# Side-chain choices for a minibinder against an NTF2 family protein

How can a helical binder cover exposed hydrophobic side chains while accommodating the charges and backbone polar groups around them? This is the problem posed by a site on a nuclear transport factor 2 (NTF2) family protein from Mycobacteriales. All structures and binding outcomes here are computed predictions, not measurements.

Target: MTDVTPGKLASDLAQAFGKPDAMADLLTDDVTWWISPTIPPEIMANESAGRETIRTNMQKVFSLLYNADSVRVTVKNAISEGTSGAVRFTLNAEFPNGGAYENEYTVWVEVVDGLISQVWEYCDAAWAVVQMQAAGIDIQPAGA

Starting binder: SAVAAFYKFYYAIAKMSVAMYEKGVKEGSKDKLRRLLKSVKKLIKMLDEDIEDVMNNDDISDEEKRNAKKSHKKISKILKKLKKKIKEELAQ

Computed backbone of the complex, before any changes:
């Protein structure tokens, strides 16, 4: 294990939202990334596997859904227990027309040999959908 | 497949961009339309680069390449029409 804690890695992962190369550098080659199933599948697949797949997905989401230069992350808290870490953070961004997006996230990680091997991502999916609808996206929460 | 999911996302973003155009026109917001135009131009460029990468990738099946080409054509048509509409609205 490297000198970094799982909570530090989780915090680094949060800070790398919108920075796909930086994010990929934190991940194992065979990483898995799960996102709460209430996120509409039109936005993101519930589950993805592989570092390059995740880099590409991140790049597309933050280049196309938001203005990438507008992304700001504020870490609220991070914790470690054994090889597991978790982080709470706020993400602020702008949609392509400049309309504001803000949400609260919690991300859980599992760490192997100093790299993140598993990610579980939660946000307020209902609030995400409300803001996307206000921006003009015709979607509904999944799983309701 | 990963290629199919990729173009499904592009299609969702194209639909979002159309909705944002309609909202910007309704609100009379030239600033929002200018920002959207910049994003639509970027999207068209990325879409064209991505289809080239797909067609040149020997690990992608011929069927997947045919489907990606169909998706690219459909999405590109939507975005180019939208780009023209935004430019016309901004010129008024």
């Amino acid at each position: 294990m490297t000198d970094v804690t799982p909570g530090k890695l989780a915090s680094d992962l949060a800070q790398a939202f919108g920075k796909p190369d930086a994010m990929a550098d934190l991940l194992t080659d065979d990483v898995t990334w799960w996102i709460s199933p209430t996120i509409p599948p039109e936005i993101m697949a519930n589950e993805s596997a592989g570092r390059e797949t995740i880099r590409t997905n991140m790049q597309k989401v933050f280049s196309l859904l938001y203005n990438a230069d507008s992304v700001r992350v504020t870490v609220k808290n991070a914790i470690s227990e054994g090889t597991s870490g978790a982080v709470r953070f706020t993400l602020n961004a702008e949609f392509p027309n400049g309309g504001a997006y803000e949400n609260e996230y919690t991300v859980w990680v599992e760490v192997v040999d100093g790299l993140i091997s598993q990610v579980w991502e939660y946000c307020d999916a209902a609030w995400a959908v409300v803001q996307m609808q206000a921006a003009g996206i015709d979607i509904q929460p999944a799983g309701a | 497949s990963a290629v199919a999911a990729f173009y499904k996302f592009y299609y969702a973003i194209a639909k979002m961009s159309v909705a944002m155009y309609e909202k910007g026109v309704k609100e009379g917001s030239k600033d929002k339309l200018r920002r959207l135009l910049k994003s639509v131009k970027k999207l068209i460029k990325m879409l064209d680069e991505d289809i080239e990468d797909v067609m040149n990738n020997d690990d992608i099946s011929d069927e997947e390449k045919r489907n990606a080409k169909k998706s690219h054509k459909k999405i590109s048509k939507i975005l180019k029409k939208l780009k023209k509409k935004i430019k016309e609205e901004l010129a008024q």

Residues written like L64 are the target's, while numbered positions are the binder's. Each variant is made from and compared with the baseline, the best design so far. Replacements carry forward only where stated.

## F to A at position 6, I to K at position 13

Q: In the binder's first helix, phenylalanine rests on K60, and isoleucine on L64 and L65. Is gain, loss or no change predicted?

A: A large loss, with no reliable binding pose. Lost bulk or a charge against the leucines could be responsible.

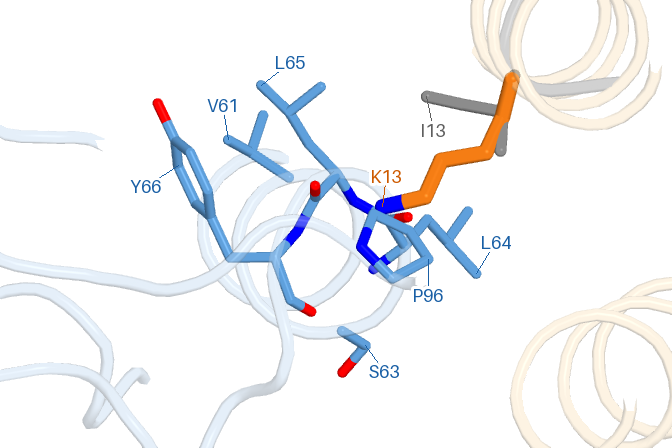
I (gray) to K (orange) at position 13 is overlaid on the baseline pose near target L64 and L65 (blue). Only one of the repeated predictions is pictured each time, with dashes for its possible hydrogen bonds; the discussion ignores those that don't recur across predictions.

## K to F at position 23, R to M at position 35

Q: Lysine grazes A134, while the second helix's arginine forms a salt bridge with E94 and touches N97. How is binding's computed thermodynamic favourability affected?

A: It falls sharply, and docking becomes uncertain. Both replacements remove a positive charge, and this pairing cannot separate their effects.

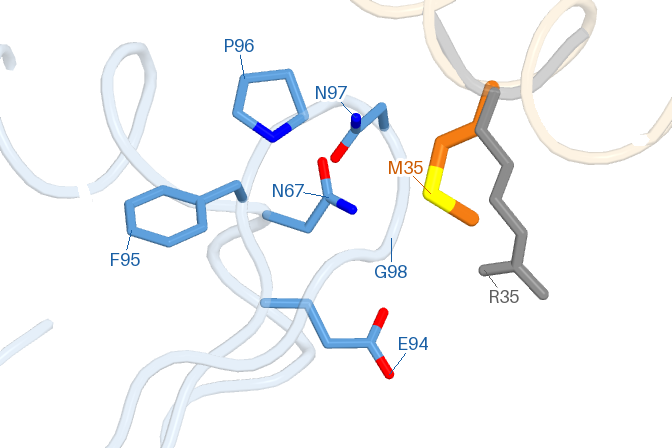
R to M at position 35 is overlaid on the baseline pose near E94 and N97.

## F to V at position 9, M to H at position 46

Q: The first helix's phenylalanine contacts I43, K60, V61 and L64; the second's methionine meets S63 and L64. If built, would this variant outbind the baseline?

A: Probably not; it is predicted to fall far short, without a dependable pose. A smaller side chain and a more polar one may together leave L64 poorly covered.

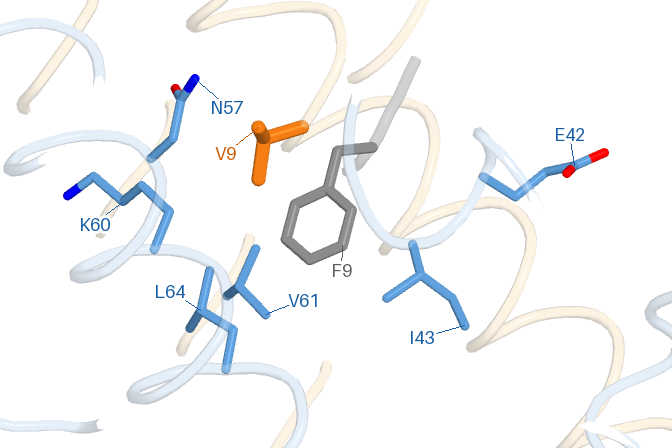
F to V at position 9 appears with I43, K60 and L64.

## R to M at position 35

Q: Arginine engages E94 and N97. What affinity change is expected from replacing it alone?

A: None to speak of. Methionine lies against N97 and G98, so the salt bridge seems dispensable. This implicates phenylalanine at position 23, alone or in combination, in the earlier loss.

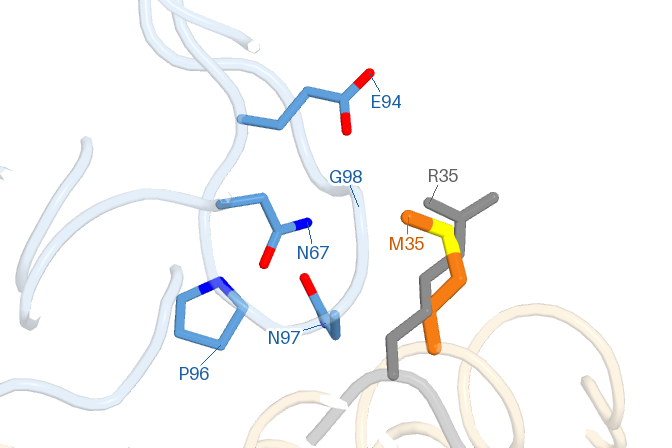
R to M at position 35 appears with E94, N97 and G98.

## K to R at position 42

Q: This second-helix lysine brushes S63. Is the arginine variant predicted to bind better?

A: No, comparably. Arginine hydrogen-bonds to the backbone of S63 and Y66, but shedding water and immobilizing a long side chain may cancel the benefit.

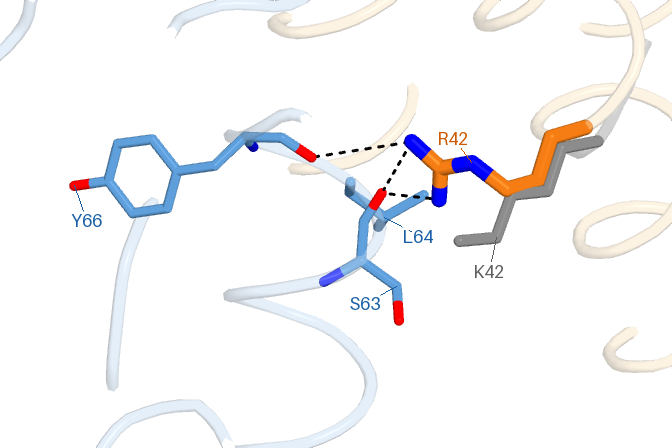
K to R at position 42 appears with S63 and Y66.

## M to Q at position 16, A to Y at position 19

Q: On the first helix, methionine meets P96 and I137, and alanine meets G136. Do the replacements undermine predicted binding?

A: Yes, severely, and no convincing pose emerges. Glutamine may be too polar for its hydrophobic neighbours, or tyrosine too bulky for the target's loop.

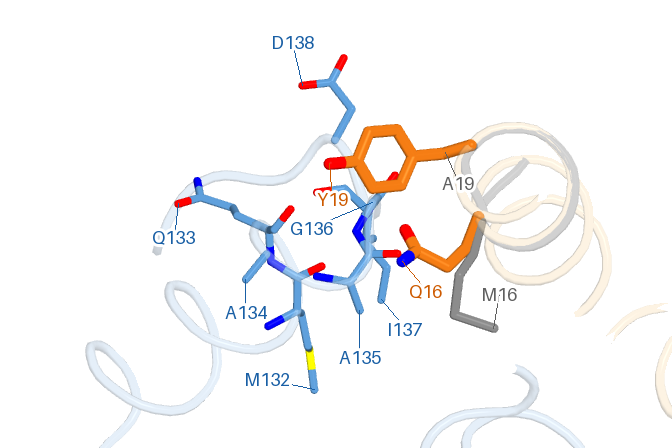
M to Q at position 16 and A to Y at position 19 are overlaid on the baseline pose near G136 and I137.

## F to R at position 9

Q: Phenylalanine sits among I43, K60, V61 and L64. Does modelling give gain, loss or no change?

A: A large loss, with placement unresolved. Arginine's positive charge probably suits neither the hydrophobic patch nor nearby K60.

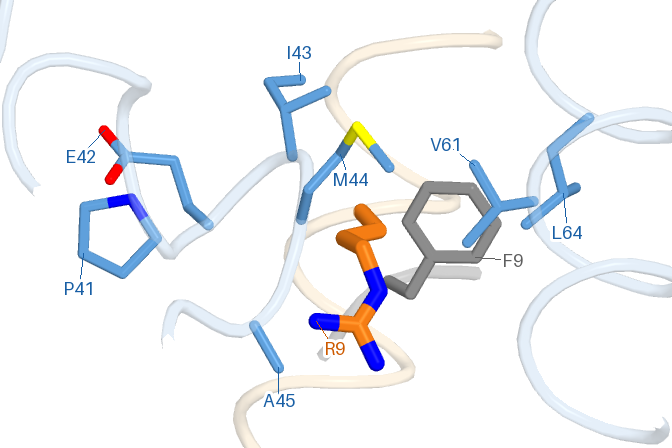
F to R at position 9 appears with E42, I43 and V61.

## F to W at position 9, M to K at position 16

Q: Phenylalanine covers the patch around V61, and methionine touches P96 and I137. What happens to binding's predicted favourability?

A: It drops steeply, leaving no trustworthy pose. An oversized ring or a buried lysine could explain this, but neither is tested alone.

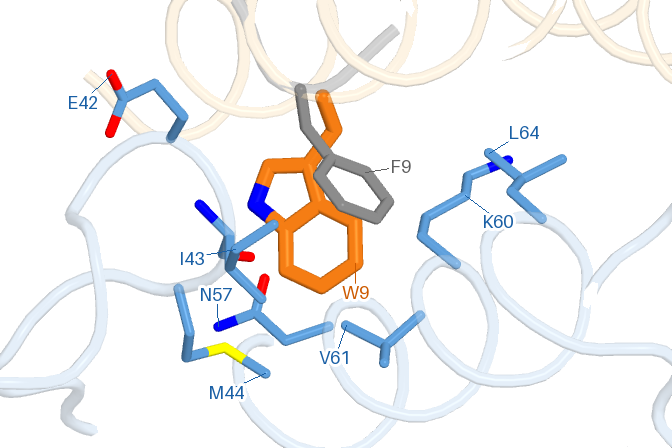
F to W at position 9 is overlaid on the baseline pose near I43 and V61.

## Y to M at position 10

Q: This first-helix tyrosine leans on L64. Assuming the variant were built, would it beat the baseline?

A: Probably not; predicted binding is weaker and the pose uncertain. A flexible chain may cover L64 less well than a flat ring.

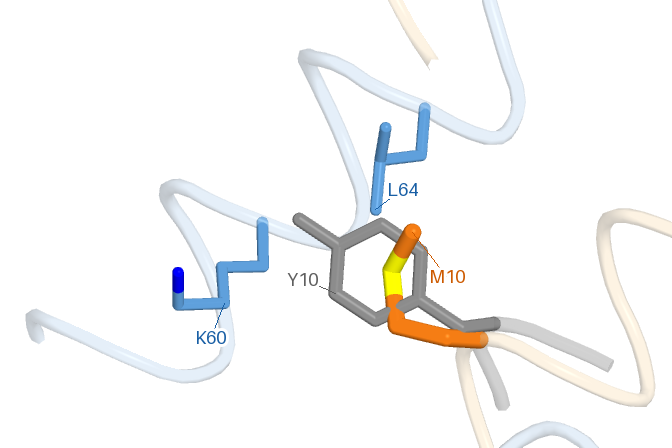
Y to M at position 10 appears with K60 and L64.

## I to M at position 13

Q: Isoleucine contacts L64 and L65. What is the expected affinity change?

A: Essentially none. Methionine reaches the same leucines, suggesting that hydrophobicity matters more than branching. Elsewhere, position 15 gains a salt bridge to D138, and position 39 loses its hydrogen bond to the P96 backbone.

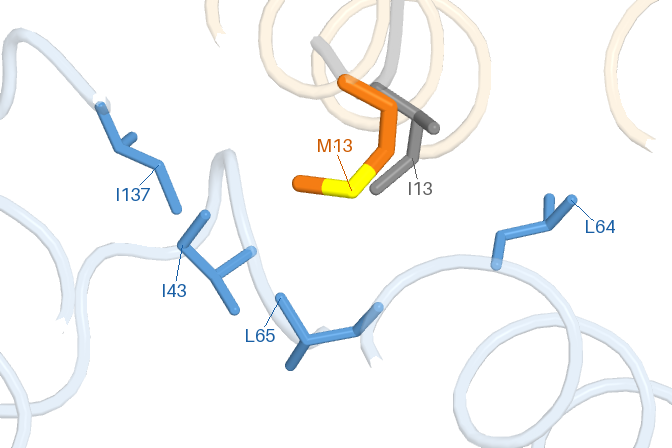
I to M at position 13 appears with L64 and L65.

## L to M at position 90

Q: This third-helix leucine has no persistent target contact. Is the variant predicted to be the better binder?

A: No, it is predicted comparable. Methionine makes no lasting contact either, so the interface probably goes undisturbed.

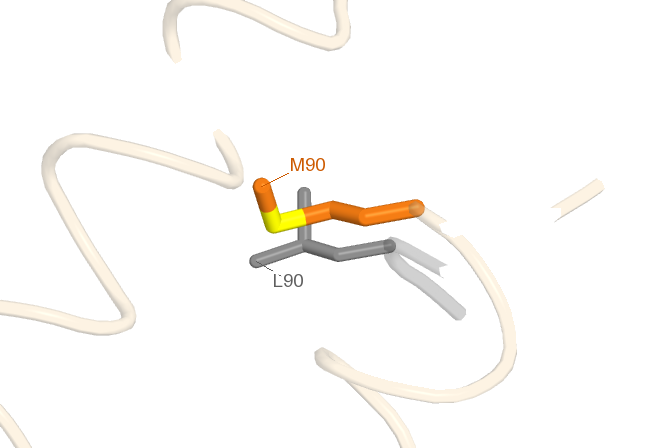
L to M at position 90 appears with no target residue nearby.

## L to Y at position 36

Q: This second-helix leucine only skims P96 and N97. Does tyrosine undermine the baseline's modelled binding?

A: Yes, greatly, and the pose becomes unreliable. Such light contacts do not explain the loss, though the larger ring might crowd the target's loop or the binder's own helices.

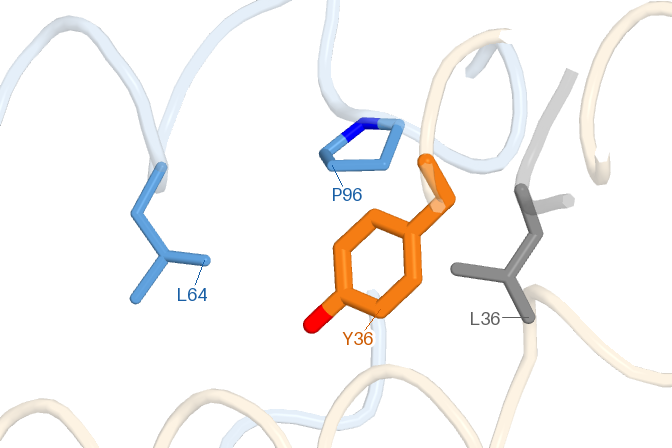
L to Y at position 36 appears with L64 and P96.

## K to N at position 42

Q: Lysine scarcely reaches S63. Is the prediction gain, loss or no change?

A: No change. Asparagine holds no regular contact, position 15 gains a salt bridge to D138, and position 19 loses contact with G136. With arginine also neutral, this position seems to contribute little.

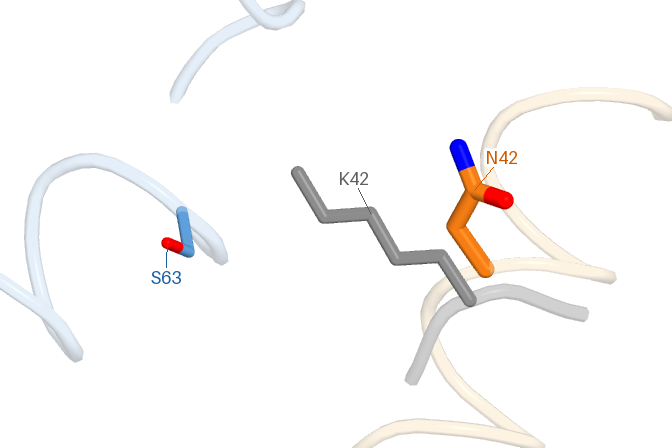
K to N at position 42 appears with S63.

## F to Y at position 9, A to S at position 19

Q: Phenylalanine contacts I43, K60, V61 and L64, and alanine touches G136. How do added hydroxyls affect binding's computed favourability?

A: It rises greatly, and both replacements enter the baseline. Tyrosine meets E42 and K60, while serine brushes G136, I137 and D138. Position 20 trades A135 for G136 and I137, position 23 gains G136, and position 16 loses P96. A closer fit to the G136 loop may be the reason, though neither replacement can be credited alone.

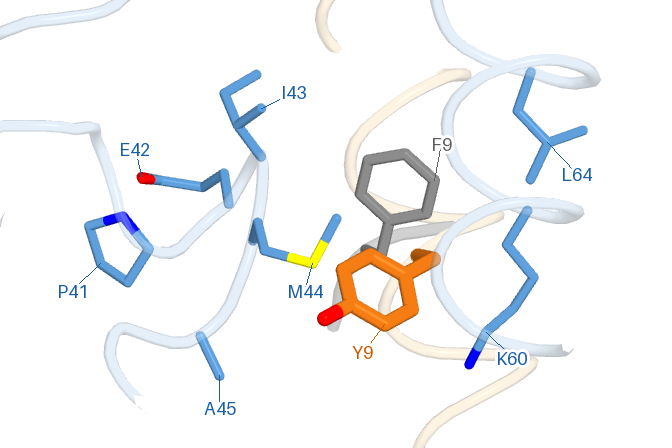
F to Y at position 9 appears with E42 and K60.

## K to Q at position 23, R to K at position 35

Q: Lysine now rests on G136, and arginine on N97. If made, would this variant outbind the baseline?

A: Most likely, yes; it is predicted better and becomes the baseline. Both positions keep their partners, so the contacts leave the gain unexplained.

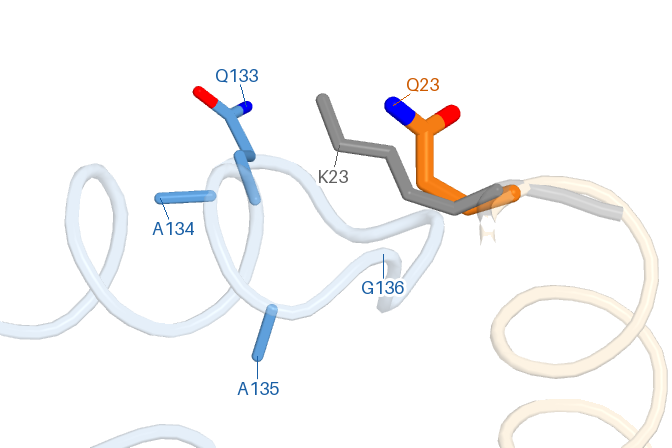
K to Q at position 23 appears with A134 and G136.

## L to A at position 43

Q: This second-helix leucine presses on L64. What change in affinity is expected?

A: An increase, and alanine carries forward. It hardly reaches L64, but position 10 gains contact with K60. Removing bulk may let neighbouring side chains settle closer to the target.

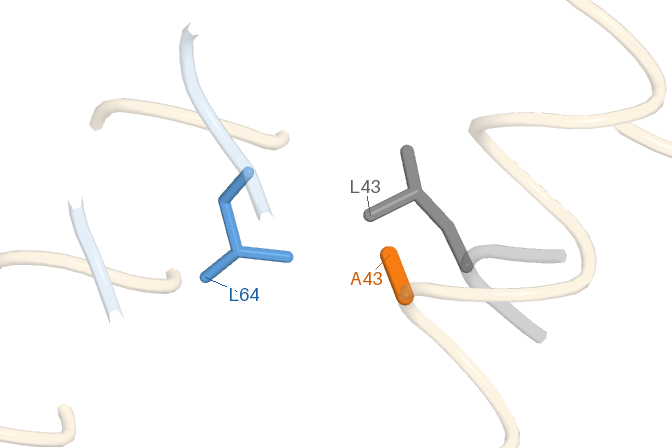
L to A at position 43 appears with L64.

## Y to V at position 9

Q: In the current baseline, tyrosine contacts I43, K60, V61 and L64. Is the valine variant predicted to bind better?

A: No, worse. Valine merely grazes I43 and K60, position 6 loses T56, and position 39 loses its hydrogen bonds to N67 and the P96 backbone. Valine seems too short to span the patch.

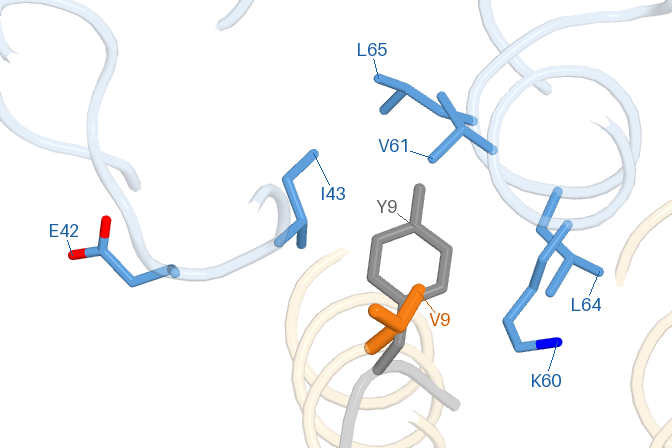
Y to V at position 9 appears with I43 and K60.

## Y to F at position 9

Q: Tyrosine spans that same patch. Does removing its hydroxyl undermine predicted binding?

A: No, the variant keeps pace, and tyrosine stays. Phenylalanine keeps the same partners; position 16 gains L65, while position 39 loses its hydrogen bonds. The ring seems to matter more than the hydroxyl, hinting that serine at position 19 contributes to the earlier paired gain.

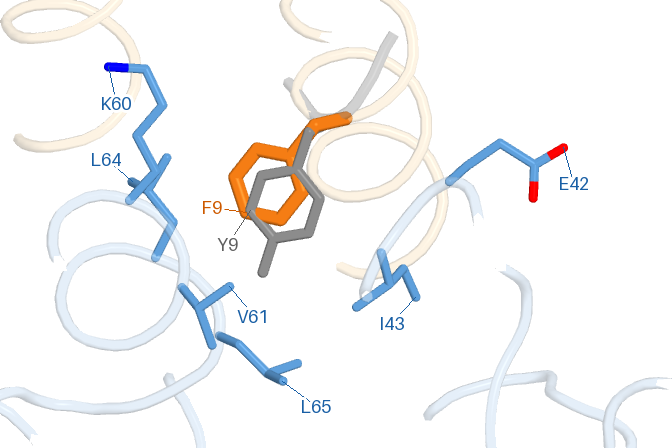
Y to F at position 9 appears with I43, V61 and L64.

## F to M at position 6

Q: Phenylalanine lies against T56 and K60. Should we expect gain, loss or no change?

A: A predicted gain, and methionine joins the baseline. It contacts only K60. Flexibility might ease the fit, but the contacts offer no clear explanation.

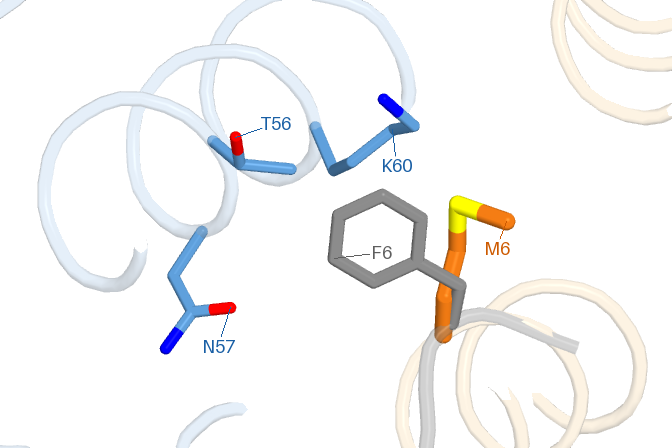
F to M at position 6 appears with T56 and K60.

## What this target wants

That last variant is the best overall, predicted to bind far better than the start. It carries methionine at position 6, tyrosine at 9, serine at 19, glutamine at 23, lysine at 35 and alanine at 43.

Final binder: SAVAAMYKYYYAIAKMSVSMYEQGVKEGSKDKLRKLLKSVKKAIKMLDEDIEDVMNNDDISDEEKRNAKKSHKKISKILKKLKKKIKEELAQ

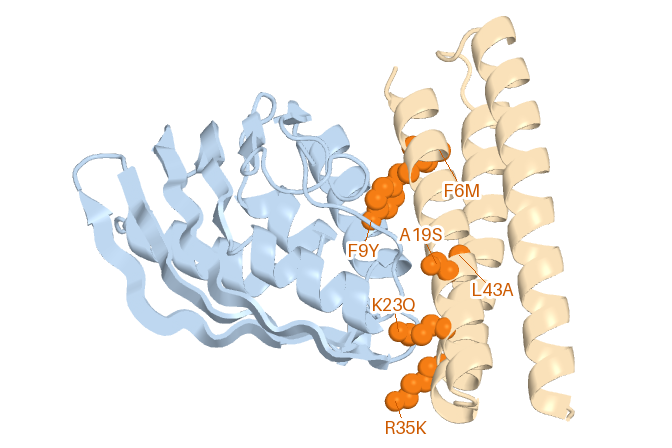
The final complex shows the target in pale blue, the binder in pale orange and changed side chains as orange spheres.

The predictions favor hydrophobic coverage around K60 and L64: methionine at position 6, tyrosine or phenylalanine at 9, tyrosine at 10, and isoleucine or methionine at 13, with a small alanine at 43. Methionine at 46 also covers L64, and aspartate at 50 forms a salt bridge with K60.

Along the target's loops, the favored design combines methionines at positions 16 and 20 with neutral polar side chains. Serine at 19, glutamine at 23 and serine at 39 hydrogen-bond to the backbone of G136, A134 and P96 respectively, though their individual contributions are untested.

The predictions disfavor valine or arginine at position 9, methionine at 10 and tyrosine at 36. Paired replacements also caution, less conclusively, against lysine at 13, polar residues at 16, and aromatic rings at 19 or 23.